# Mutating a nanobody against a clostridial Immunity protein 40 domain-containing protein

The target was an Immunity protein 40 domain-containing protein from Clostridia.

Target sequence: MMSSIFYGEIKEDKLKTWSENRNPYDILVENNRVERLGGWDFLFIAKDLFTDEVQVDWGSFAYKCTRKQLQKLVSEMKCEIPKIQELDPDKVYGIVFIEES

Starting nanobody, numbered sequentially along the chain: QVQLQESGGGLVQPGGSLRLSCAASGLTVNSYLMGWFRQAPGKEREFVAMIMRGSDFTDYADSVKGRFTISRDNGKNTVYLQMDSLKPEDTAVYYCAARPPRTRFQPYSDEGTSWGQGTQVTVSS

This is the structural model for those sequences.
Amino acid sequence: MMSSIFYGEIKEDKLKTWSENRNPYDILVENNRVERLGGWDFLFIAKDLFTDEVQVDWGSFAYKCTRKQLQKLVSEMKCEIPKIQELDPDKVYGIVFIEES
Amino acid sequence: QVQLQESGGGLVQPGGSLRLSCAASGLTVNSYLMGWFRQAPGKEREFVAMIMRGSDFTDYADSVKGRFTISRDNGKNTVYLQMDSLKPEDTAVYYCAARPPRTRFQPYSDEGTSWGQGTQVTVSS
Repeated sequence: MMSSIFYGEIKEDKLKTWSENRNPYDILVENNRVERLGGWDFLFIAKDLFTDEVQVDWGSFAYKCTRKQLQKLVSEMKCEIPKIQELDPDKVYGIVFIEES
Repeated sequence: QVQLQESGGGLVQPGGSLRLSCAASGLTVNSYLMGWFRQAPGKEREFVAMIMRGSDFTDYADSVKGRFTISRDNGKNTVYLQMDSLKPEDTAVYYCAARPPRTRFQPYSDEGTSWGQGTQVTVSS
């Protein structure tokens, strides 16, 4: 599957309009790639692991998440989040799935 | 040129079932994001169901979850919507949609989306 999974800080104005966002590339301050994670594997685990889901555009999804949830994603799926230790444990982050060419 | 042709609509009693078909030409249904949308009179078109390209991953609007099932038959190049336990609120014109994958230069689904002409579903006692 051709897809990208990004994590990062949610743009302040996008957090205010969370359920109204239509552009999945424009949600995060910086689109940091989650490495070694298949799109299908992500899609099936995400509903159990993350809360506060929004469908930003059909075929794309965004979730609010914490560092703890991202750490659990890494441990369960054996994927890589390069700067995970730099994340603030008390902050709300975003993870975004985008179906791509 | 891409063509999507819906069929299988009709009049049905509450609690009944219908199966909609979307026969495609000019594209391969397994290579596109395929979906069903519906539009009731006086309302905006709303998402019903989708099936991801190259997989069995599906998603549904909350209002139809558990009652509707989207599926794909690659041999017939056709997508289906099995609708069970139909309610009057499901009354609408149902549209098949096909979308190529997006890029950051074309981030919205409306660009490049192909639509069928629609098939009427009426649920009435």

Every structure and outcome described here was a computed prediction, and none was confirmed by experiment.

## S to N at position 55, D to L at position 59

This pair of CDR2 mutations was predicted to diminish binding sharply relative to the starting design, which remained the incumbent. Binder S55 had rested against target W40, while binder D59 had formed a salt bridge with target K47 and touched target F61. Leucine cannot pair with a charged lysine, which may have contributed, but the new complex was too uncertain to inspect.

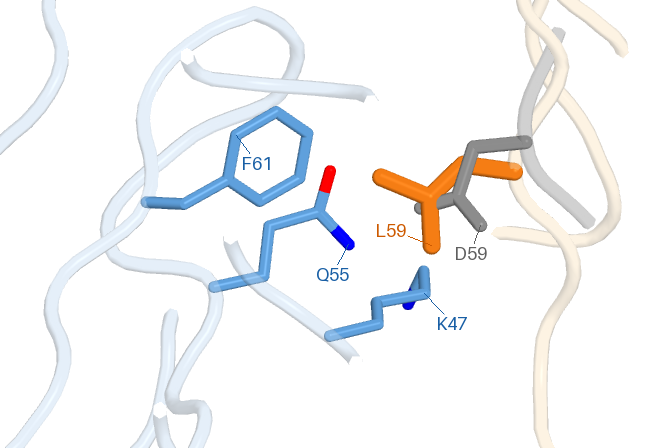
D to L at position 59 is shown by target K47, Q55 and F61, with the old side chain gray, the new one orange and target residues blue. Here and below, any dashes link polar atoms that lie close in one sampled model; some don't hold up in repeat predictions, and the text doesn't count them.

## S to D at position 55, A to K at position 97, R to K at position 104

These mutations were expected to hurt and were dropped. The three positions kept their respective target partners, W40, W58 and Y25, so the contacts did not explain the decline. One possibility was the cost of putting charges beside tryptophans where small, neutral side chains had been.

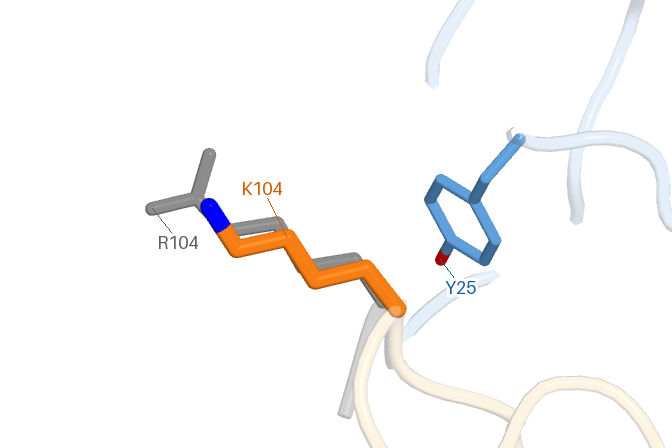
R to K at position 104 is shown beside target Y25.

## F to I at position 57, S to P at position 109

Predicted binding diminished, and the incumbent stayed. In CDR2, binder F57 had lain against target W40, L43, F44 and F61, whereas the smaller isoleucine reached only W40 and L43. In CDR3, binder S109 had hydrogen-bonded to target D57 and W58. Proline, which has neither a hydroxyl nor a backbone NH, merely rested against target R22 and D57. Binder R99 also lost its salt bridge to target E99, and binder R102 its hydrogen bond to target S60.

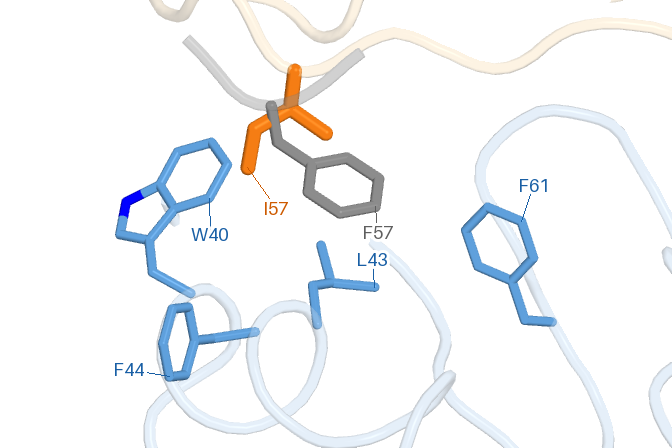
F to I at position 57 is shown among target W40, L43, F44 and F61.

## L to E at position 33, F to L at position 57, P to T at position 101

Spanning all three CDRs, this design was expected to hurt binding badly and was discarded. It could not be placed reliably on the target. Binder L33 had contacted target W58, binder F57 the hydrophobic patch around target F44, and binder P101 the target's terminal E100 and S101. Burying glutamate against tryptophan was a plausible penalty, though it was not tested alone.

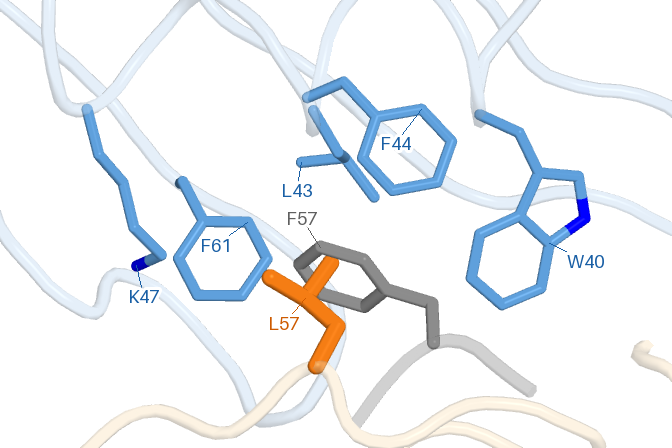
F to L at position 57 is shown with target W40, L43, F44, K47 and F61.

## M to K at position 50, R to I at position 53

These CDR2 mutations were predicted to diminish binding greatly and were not kept. No dependable pose emerged, but the old contacts suggested two mismatches. Lysine brought a charge to where binder M50 had nestled against target W58, G59 and F61. Isoleucine removed the charge of binder R53, which had paired with target E99 and hydrogen-bonded to the backbone of target E100.

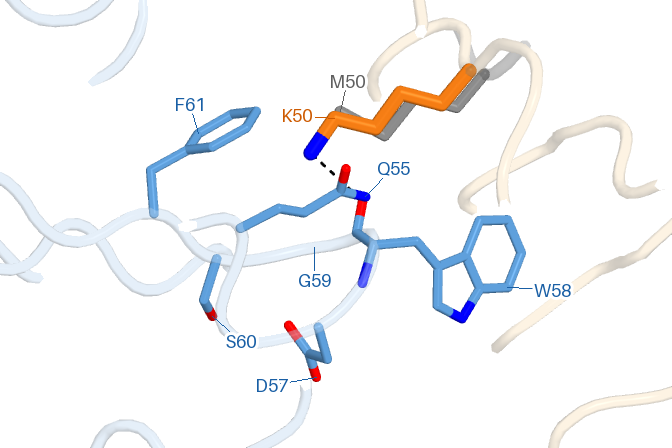
M to K at position 50 is shown near target W58, G59 and F61.

## L to I at position 33, P to G at position 101, Q to Y at position 106

Together these mutations were predicted to boost binding, and the design became the incumbent. In CDR1, binder I33 kept leucine's contact with target W58 and also reached target E99. In CDR3, binder G101 traded proline's packing for a backbone hydrogen bond to target S101, perhaps because glycine freed the loop to adjust. Position 106 made no lasting target contact before or after.

The gain came even though binder M50 lost touch with target G59 and binder D59 lost its salt bridge to target K47. No single mutation could be credited.

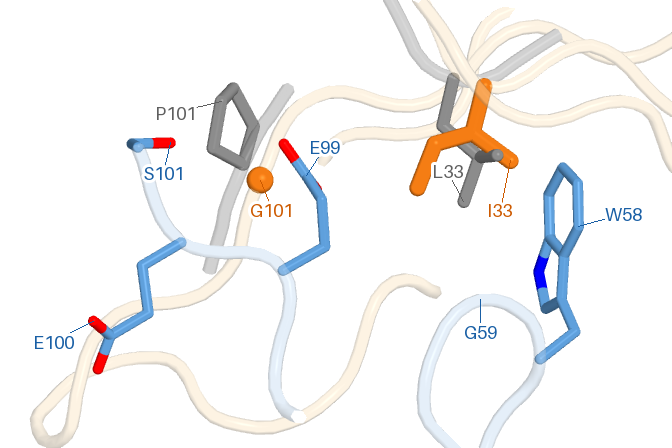
L to I at position 33 and P to G at position 101 are shown with target W58, E99, E100 and S101.

## G to N at position 101, R to H at position 102

Against the new incumbent, this CDR3 pair was expected to hurt, so it was set aside. Binder R102 had formed a salt bridge with target D57, contacted target P24 and I98, and hydrogen-bonded to target S60 and nearby backbone. Histidine, shorter and mostly neutral, only grazed target S101. Binder N101 touched that same serine without glycine's hydrogen bond. The salt bridge from binder D59 to target K47 returned but evidently did not compensate.

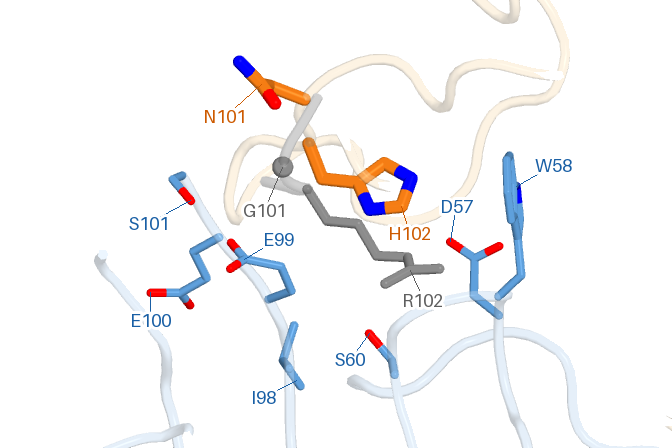
R to H at position 102 and G to N at position 101 are shown by target D57, S60, I98 and S101.

## G to N at position 35, F to W at position 57, P to I at position 100

Predicted binding fell steeply, leaving the incumbent in place. Binder G35 had just brushed target W58, binder F57 had sat among target L43, F44, K47 and F61, and binder P100 had lacked a stable partner. Each replacement added bulk, so crowding was possible, although there was no trustworthy structure in which to check.

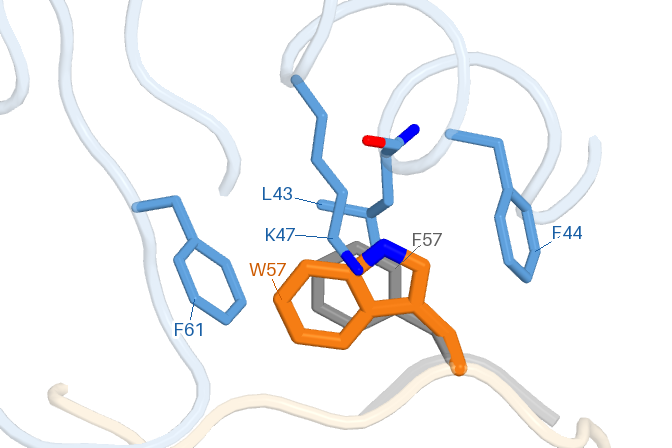
F to W at position 57 is overlaid on the incumbent's pose beside target L43, F44, K47 and F61.

## S to D at position 31, P to G at position 100

This combination was expected to help and was carried forward as the new incumbent. Neither position 31 in CDR1 nor position 100 in CDR3 held a consistent target contact, before or after. However, binder R102 gained a backbone hydrogen bond to target Y25. Replacing a rigid proline with glycine may have let CDR3 settle more favorably, but the aspartate's contribution could not be separated.

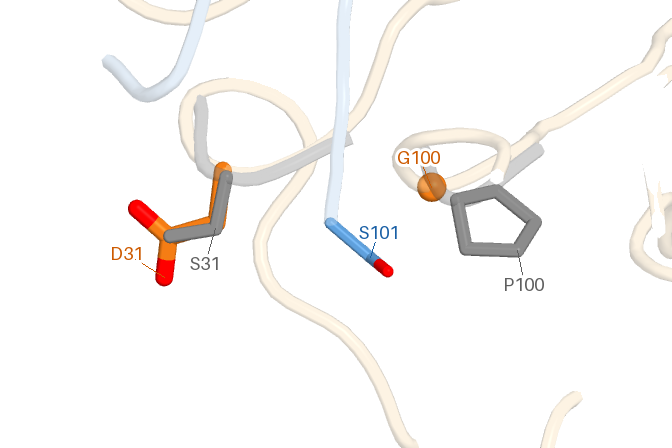
P to G at position 100 and S to D at position 31 are shown with target S101.

## F to G at position 105, D to E at position 110

These CDR3 mutations were predicted to diminish binding and were rejected. Neither position engaged the target steadily in either design, yet binder R102 lost its hydrogen bonds to target Y25, W58 and S60. This suggested that residues without contacts of their own could still shape the loop that presented the arginine.

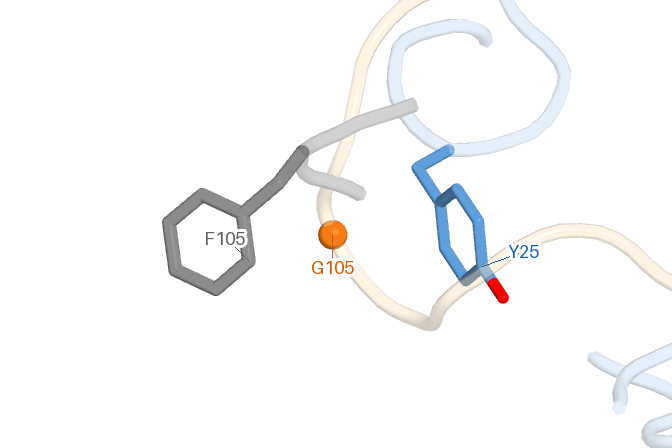
F to G at position 105 is shown near target Y25, with the old binder overlaid on the new pose.

## G to W at position 54, S to L at position 55

Enlarging these CDR2 neighbors was expected to hurt severely, and the incumbent stood. Binder G54 had skimmed target W40, but its replacement found no steady partner. Binder L55 touched target W40 just as serine had. Farther away, binder R102 lost its salt bridge to target D57 and its hydrogen bonds to target Y25 and S60, although binder R99 gained one to the backbone of target W58. The extra bulk may have shifted how the nanobody sat.

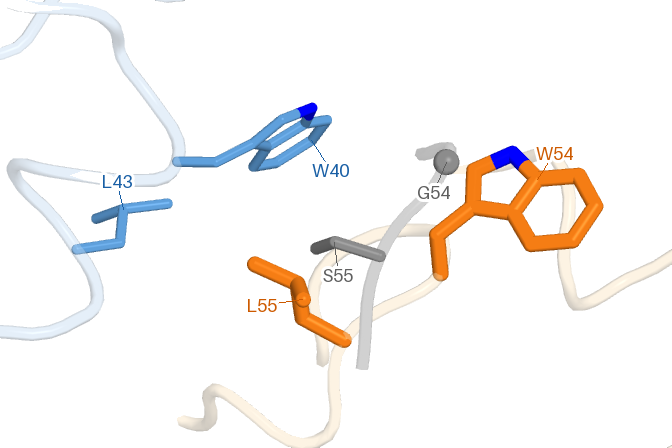
S to L at position 55 and G to W at position 54 are shown by target W40 and L43.

## R to E at position 53, R to Y at position 99, S to L at position 109

A large loss of binding was predicted, and the design, which had no credible pose, was dropped. Reversing the charge at binder position 53 probably turned attraction to target E99 into repulsion. Leucine also removed the hydroxyl that binder S109 had offered target D57, while tyrosine replaced an arginine that had leaned on target W58.

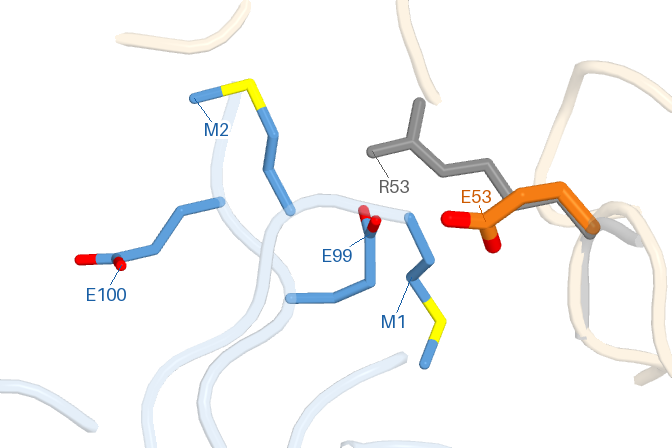
R to E at position 53 is overlaid on the incumbent's pose near target M1, M2, E99 and E100.

## F to L at position 57, R to W at position 102, Y to F at position 108

This set was predicted to diminish binding markedly and was not adopted. Binder W102 lay broadly against the target, including P24, Y25, D57 and I98, and kept the backbone pairing with target E99 and S101. It lacked arginine's salt bridge and other hydrogen bonds, suggesting that bulk could not replace polar complementarity.

Binder L57, like isoleucine earlier, reached only target W40 and L43. Binder F108 lost tyrosine's contacts with target R22 and N23.

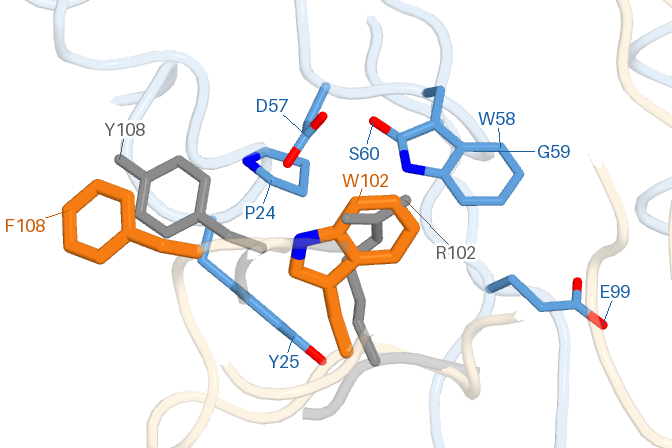
R to W at position 102 and Y to F at position 108 are shown with target P24, Y25, D57 and S60.

## D to M at position 59, G to L at position 101, Y to Q at position 108

Expected to hurt greatly, these mutations left the incumbent unchanged. In that incumbent, binder D59 paired with target K47, binder G101 lightly touched the target's last residues, and binder Y108 rested on target R22 and N23. Losing a charge, a flexible glycine or an aromatic ring could each have mattered, but the modelled complex was too uncertain to tell.

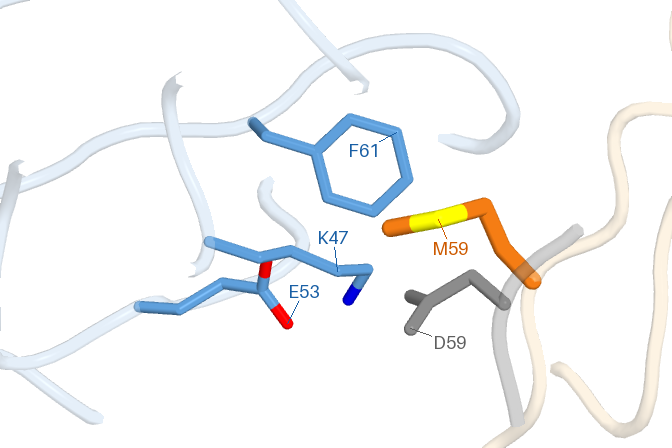
D to M at position 59 is shown beside target K47, E53 and F61.

## R to M at position 53, T to V at position 103, T to V at position 113

Predicted binding diminished drastically, no reliable pose was found, and the design was discarded. Methionine could not preserve the salt bridge from binder R53 to target E99, a loss shared by every replacement tried there. The threonines had made only glancing contacts, binder T103 with target Y25 and S101 and binder T113 with target W58, though their hydroxyls might have supported CDR3.

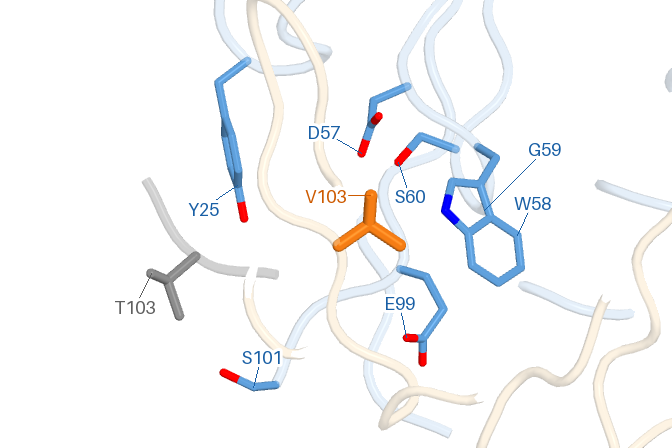
T to V at position 103 is overlaid on the incumbent's pose near target Y25, D57 and S101.

## F to Y at position 57, R to F at position 99, R to V at position 102

These mutations were expected to hurt substantially, so the incumbent was retained. With no dependable structure, the cause could only be inferred. Valine could not reproduce the side-chain bonds from binder R102 to target D57 and S60. Tyrosine added a hydroxyl at a largely hydrophobic patch, and phenylalanine put a rigid ring where binder R99 had met target W58.

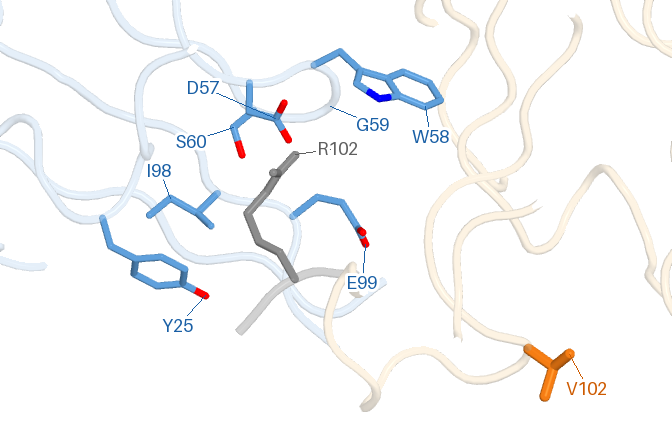
R to V at position 102 is overlaid on the incumbent's pose among target Y25, D57, S60 and I98.

## The resulting design and the target's preferences

The best design carried S to D at position 31, L to I at position 33, P to G at positions 100 and 101, and Q to Y at position 106. Together they were predicted to boost binding greatly over the start, with moderate confidence in the modelled interface.

Final sequence: QVQLQESGGGLVQPGGSLRLSCAASGLTVNDYIMGWFRQAPGKEREFVAMIMRGSDFTDYADSVKGRFTISRDNGKNTVYLQMDSLKPEDTAVYYCAARGGRTRFYPYSDEGTSWGQGTQVTVSS

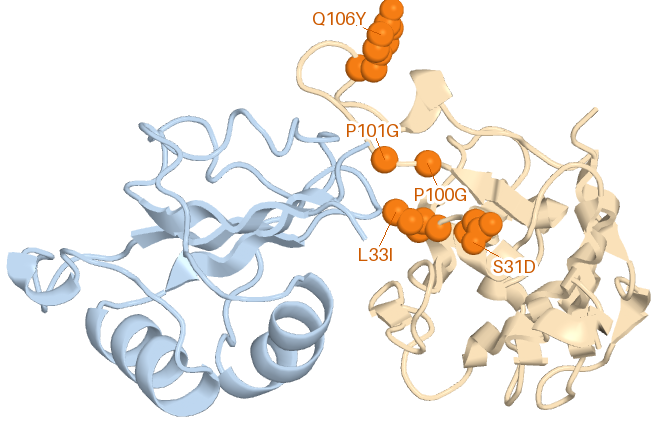
The final complex is shown with the target pale blue, the binder pale orange and the mutated side chains as orange spheres.

The predictions favored a largely hydrophobic cradle for target W58, built from binder I33, F37, F47, M50 and A97 and flanked by binder R99. Phenylalanine at binder position 57 suited target L43, F44 and F61, and tyrosine at 108 suited target R22 and N23. The favored polar anchors were binder R102 and S109 for target D57, and binder R53 for target E99. Binder D59 complemented target K47, although one improvement came without that salt bridge.

Both gains kept these anchor residues and included a proline-to-glycine mutation just before binder R102. The predictions disfavored designs that replaced binder R53, F57 or R102, introduced charges around target W58, or added bulk at binder positions 54 and 55. Because mutations always came in groups, each of these preferences remained an inference.